A nanobody against an Acinetobacter stercoris PAAR domain-containing protein

The target is a PAAR domain-containing protein from Acinetobacter stercoris, possibly a single domain of it. The site spans N-terminal helices, a strand and several neighboring loops.

Target sequence: MMQKPEKFLKDLSVEDMKMLSQQEIDQMFETESQYFNSLSQTRYYFAVDGAKTKNGGIVHTTSQVKIGGISVACVGDEVVYPDDTTSKIKNGCGDASVYDGRSLAIVGSQLENGDEIIETLQDGACIRIFEGQTPPKGFLS

Starting nanobody, 113 residues: QVQLVESGGGLVQPGRSLRLSCAASGYYFDVVFTAWYRQAPGKQRELVASILLDGNTKYADSVKGRFTISRDNGKNTVYLQMNSLKPEDTAVYYCNVGEKTYWGQGTQVTVSS

Structure prediction before any mutation:
């Protein structure tokens, strides 16, 4: 396990920043990044068009944000079932990622009907929650 | 809590270059949307450049061809390379993620003889 740095970049004042070279700032960020990467983490992958829910629904979205060429789903997007009934995505990653005024959906997002997104068609982008961190505001709530 | 930390600003002569960095400190998650905005004294904050996680970019007409936004996926850092700087580029430059959800403190860029 990497040693926790005494200060993270976010803890520096404007005055503190003025006392550091760019090289020192870059090194501080590298050090804190290595520390966080050494911690246990849970990954929540962004749900995209075609993502599947536990009860057999399929996510449909036409958002303009793409990962791997596939549109990313947002809170409020619809899930369609084989019987043509629908439900809407109720929650997502909260403040961690917002596009077009809406929070992005993730594996683990709940639907208004109580269903849950369990699979997505991309593995390139996720929200990582590290051991000991409070989730972002609105995360899966 | 996530905070964005901008760095790399400064005072430079016209025609020179600067590279701004935006680091997401305190939390490490993939950022789908990142943008640079700038605000000159007495003016409204304006979008300069944006980049999506898939690499798609957009630029203000006033900087197109001179500025390049890029990202380093391994470091969760976004950069703004500013070439051929002009006095009218003088402003505080702000990093933004999540379509105005998180903002940094800003870094001053001054282009002057």

All structures and binding outcomes here come from computation, not experiment. Numbering is sequential along each chain, with no antibody scheme. Each design is compared with the parent sequence, the best so far, and replacements always refer to the binder.

Design 1. The predicted consequence of F29L+V32A for complex formation is a large loss. In the parent, these CDR1 residues cover nonpolar surface: F29 rests on target A96 and I127, and V32 on target F46, V65 and L104. The variant has no reliable pose. Both side chains shrink, which may leave that surface underfilled.

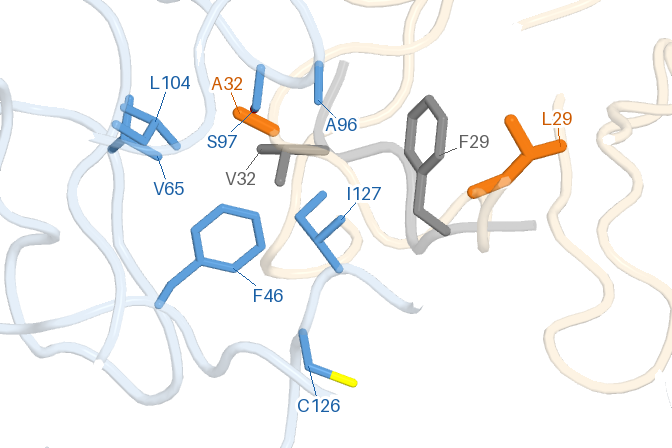
F29L+V32A near target F46, V65, A96, L104 and I127, with old side chains gray, new ones orange and target residues blue. In every panel, a dashed line is a polar contact in that particular model; only those that persist from model to model count as bonds in the text.

Design 2. For Y27V+L53Y, predicted affinity falls sharply. CDR1 Y27 originally lies against target Q133 and hydrogen-bonds to the T134 backbone, while CDR2 L53 meets target I67. Valine cannot make that side-chain bond, and tyrosine brings bulk and a hydroxyl to a nonpolar contact. Without a dependable model, either could be responsible.

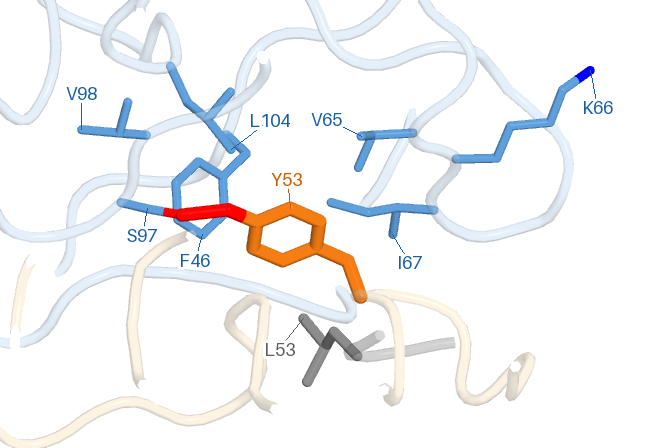
L53Y near target V65, K66 and I67.

Design 3. Y27N+G98L+E99K is predicted to be a much worse binder and cannot be placed with confidence. Besides losing the ring at 27, it enlarges CDR3 G98, which only grazes target V98. It also reverses the charge of E99, which contacts target Y99 and bonds to the D100 and G101 backbone. Lysine would be a poor partner for backbone NH groups.

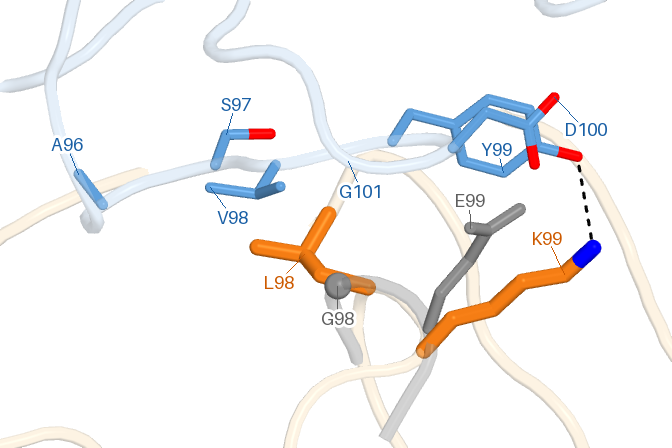
G98L+E99K beside target V98, Y99, D100 and G101.

Design 4. With L53M+G98D, binding is predicted to be better. M53 keeps the contact with target I67 and also reaches A125. D98 hydrogen-bonds to target S97 and pairs backbones with target V98. Binder D30 gains a salt bridge to target R128, and binder K100 bonds to the target D95 and A96 backbone, although G26 and Y28 in CDR1 lose some contacts. Better anchoring of CDR3 plausibly contributes, and both replacements enter the parent sequence.

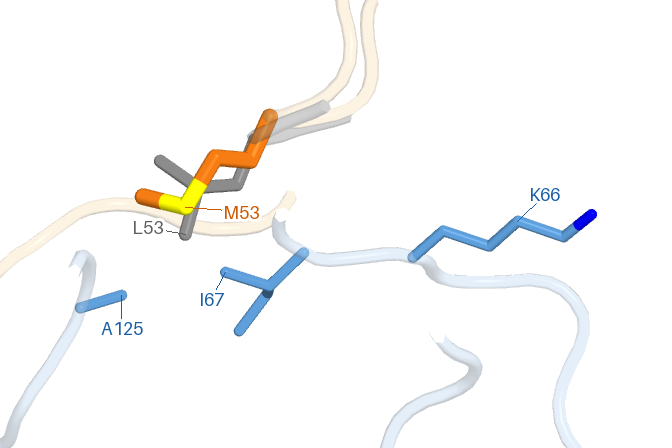
L53M with target K66, I67 and A125.

Design 5. Y28N+F33M reduces predicted binding. In CDR1, Y28 lies against target S33, F36, R128 and F130. Asparagine bonds to target Q133 and the R128 backbone but gives up that packing, and framework contacts with target L9 and Q22 disappear. M33 meets target Y99 as F33 does, so the missing tyrosine ring is the likelier cause.

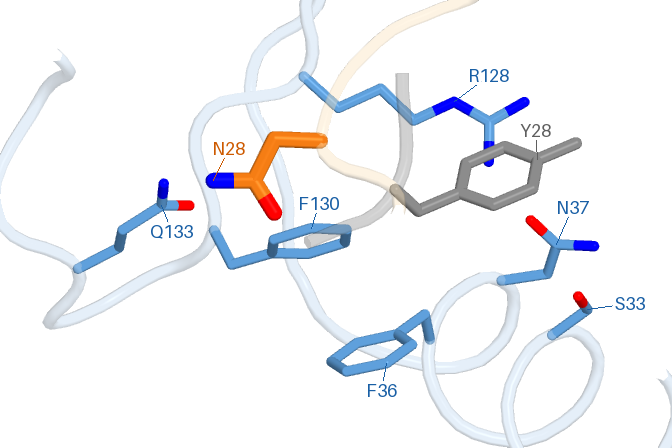
Y28N among target S33, F36, R128, F130 and Q133.

Design 6. Y28N+F29L+F33I greatly weakens the predicted interaction, leaving no credible pose. Three CDR1 rings go at once: Y28 from target F36 and F130, F33 from target Y99, and F29 from a now light contact around target I127. Their combined loss may remove both packing and support for the loop.

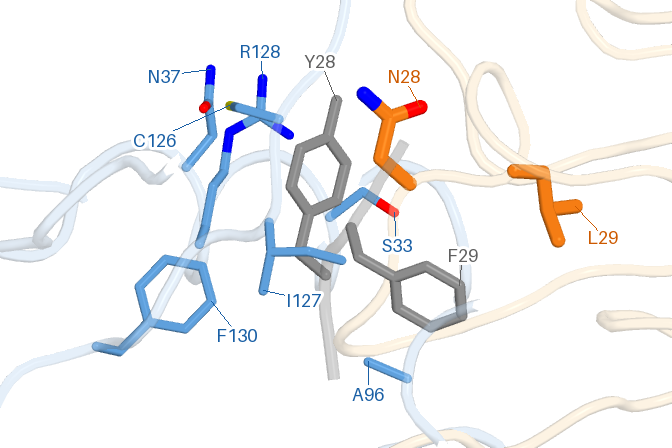
Y28N+F29L laid onto the parent's pose, near target S33, I127, R128 and F130.

Design 7. The modelled effect of V32L+D98N+K100G on complex formation is a loss. L32 retains target F46 and V65 but trades L104 for I67. N98 preserves the contacts of D98, whereas G100 loses the bonds to the target D95 and A96 backbone. The altered fit at 32 and the missing lysine are therefore the more evident costs.

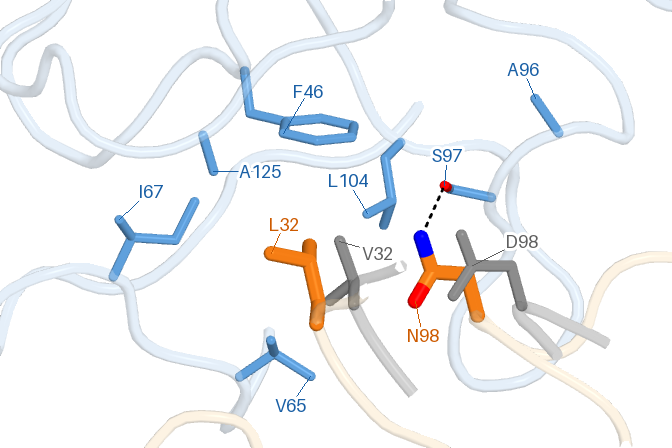
V32L+D98N with target F46, V65, I67, S97 and L104.

Design 8. For Y27F+D54A+D98E, expected affinity drops steeply and no trustworthy pose emerges. Position 27, beside target Q133, loses its hydroxyl. CDR2 position 54 loses an acid next to target K66, and the acid at 98 lengthens, perhaps overshooting target S97. Their effects cannot be separated.

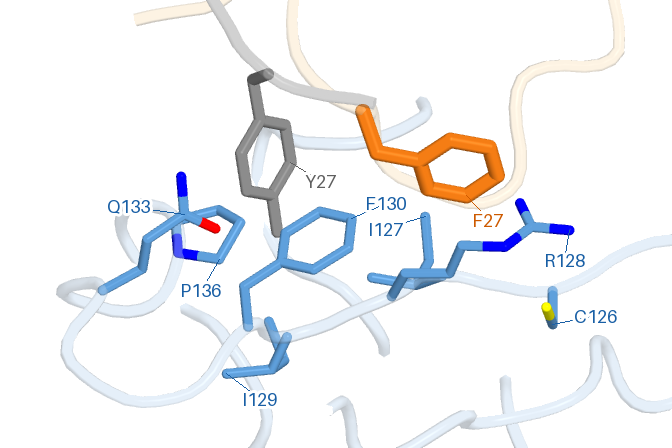
Y27F laid onto the parent's pose, near target F130, Q133 and P136.

Design 9. F29V+D54Q is probably a far worse binder, with no settled position in the model. Binder F29 only brushes target A96 and C126 to R128, so its contacts explain little, though its ring may help shape CDR1. Glutamine at 54 removes a negative charge that should suit target K66.

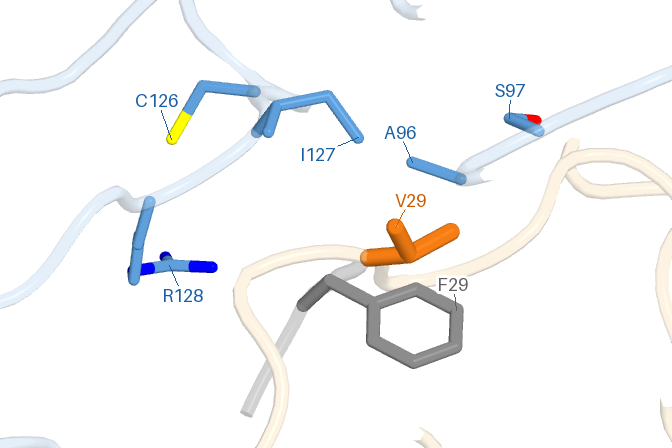
F29V laid onto the parent's pose, near target A96, C126, I127 and R128.

Design 10. If Y27M+D98Y is made, predicted binding is much poorer and the pose becomes uncertain. Methionine replaces the ring against target Q133. Tyrosine puts a large ring where the short aspartate bonds to target S97, and may crowd the adjacent backbone pairing.

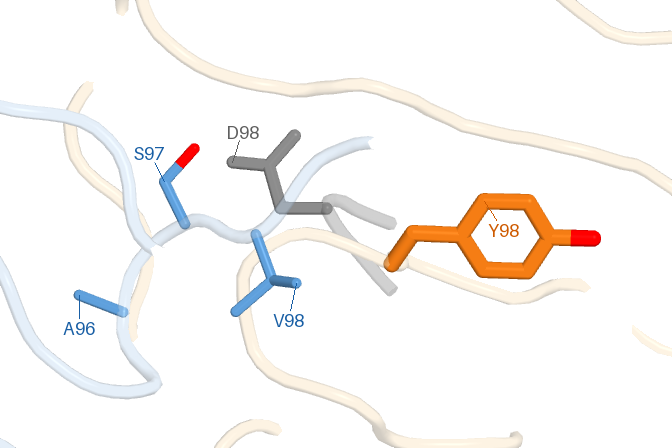
D98Y laid onto the parent's pose, beside target A96, S97 and V98.

Design 11. G26N+V32I lowers predicted binding. CDR1 G26 bonds through its backbone to target E32, whereas N26 makes no lasting contact. Binder Y27 gains target S33 and F36, but framework S25 loses its bonds to target K10 and E32, suggesting a shifted loop. I32, like L32 earlier, exchanges target L104 for I67, hinting that valine fits this patch better.

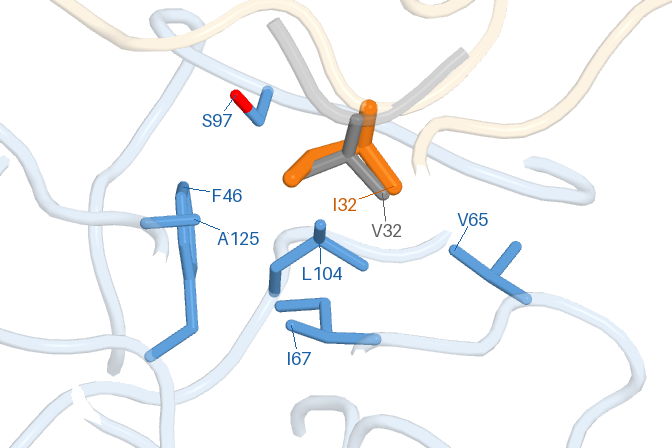
V32I with target F46, V65, I67 and L104.

Design 12. Y28W+D98E substantially weakens the modelled interaction, and no convincing complex forms. Both replacements keep their chemical class but grow. Tryptophan may be too large for the space by target F36 and F130, and glutamate too long for target S97.

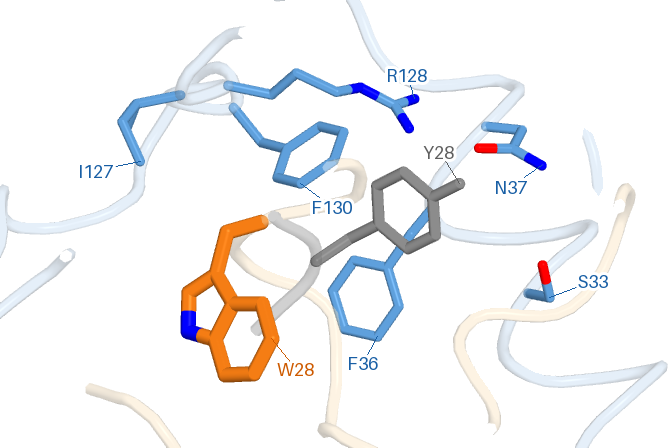
Y28W near target S33, F36, R128 and F130.

Design 13. The predicted result of F33M+M53F+N56D is a gain in binding. M33 keeps target Y99, F53 keeps target I67 and A125, and CDR2 position 56 has no stable contact before or after. Binder L52 leaves target Y99, while binder D54 gains packing on target I67 and bonds to the G68 and G69 backbone. CDR2 may thus be better seated, though no single replacement can be credited. All three enter the parent sequence.

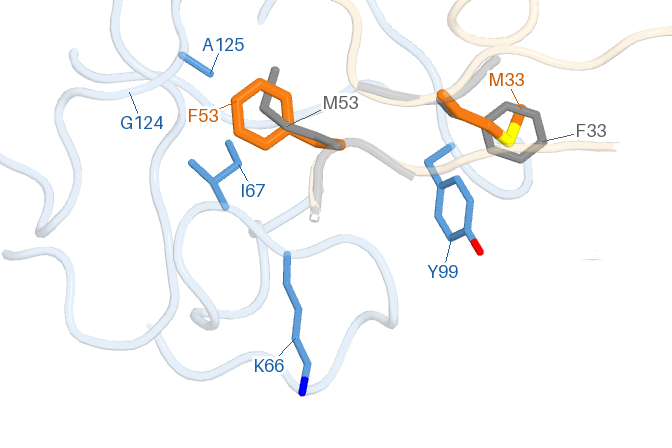
F33M+M53F with target K66, I67, Y99 and A125.

Design 14. For Y28S+D30T, predicted affinity falls markedly. S28 retains target F130 and the R128 backbone but loses target F29, E32, S33 and F36. T30, also in CDR1, keeps the contacts with target A125 and C126 but cannot form the R128 salt bridge. Framework contacts with target Q22 and F29 also lapse. The surviving backbone bonds appear insufficient without the ring and the charge.

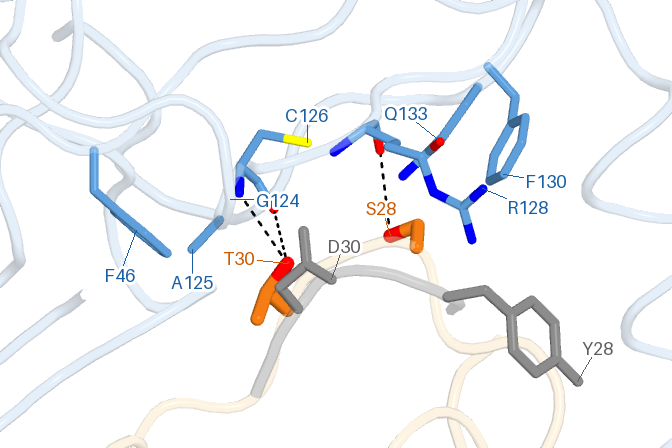
Y28S+D30T with target A125, C126, R128 and F130.

Design 15. Y28P+F53Y is expected to bind far worse and yields no reliable pose. Proline removes the ring that packs against the target helix, along with a backbone NH that could bond to target R128. Tyrosine adds a hydroxyl beside nonpolar target I67 and A125, where it may lack a partner.

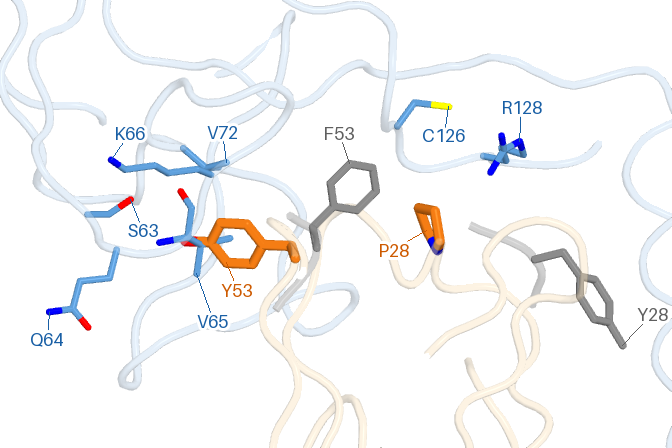
Y28P+F53Y laid onto the parent's pose, near target V65, K66, C126 and R128.

Design 13 is the best overall, carrying F33M+L53F+N56D+G98D relative to the start. It is predicted to bind better than the starting nanobody, and its modelled interface is moderately confident.

Final sequence: QVQLVESGGGLVQPGRSLRLSCAASGYYFDVVMTAWYRQAPGKQRELVASILFDGDTKYADSVKGRFTISRDNGKNTVYLQMNSLKPEDTAVYYCNVDEKTYWGQGTQVTVSS

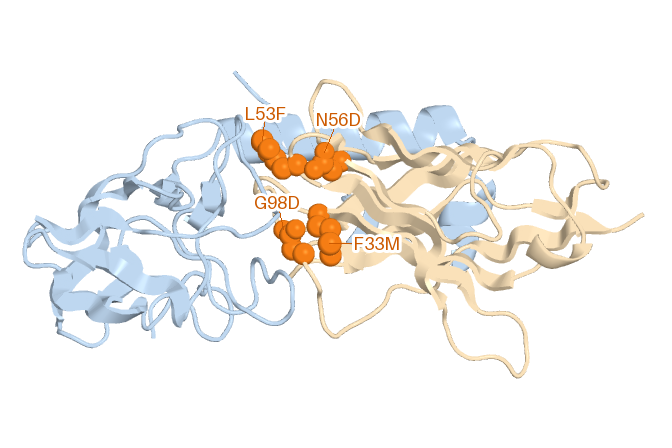
The final complex, with the target pale blue, the binder pale orange and side chains that differ from the start as orange spheres.

The predictions favor a binder centered on CDR1, with tyrosine at 28 against target F29, E32, F36 and F130, and aspartate at 30 bridging to target R128. Valine at 32 suits target F46, V65 and L104. Phenylalanine at 29 covers target A96 and I127, and methionine at 33 is adequate for target Y99. Framework residues, including V5, S7 and S25, extend the interface along the target helices.

In CDR2, they favor a nonpolar residue at 53 for target I67 and A125, and aspartate at 54 for the target K66 to G69 loop. In CDR3, they favor a short polar residue at 98 for target S97, with E99 and K100 bonding to target backbone.

They disfavor replacing binder Y28 or F29, resizing V32, placing tyrosine at 53, or putting anything longer than aspartate at 98. Binder G26 and Y27 also seem best retained, although neither makes a steady contact in the final model. Every design combines replacements, so these preferences at single positions remain inferences.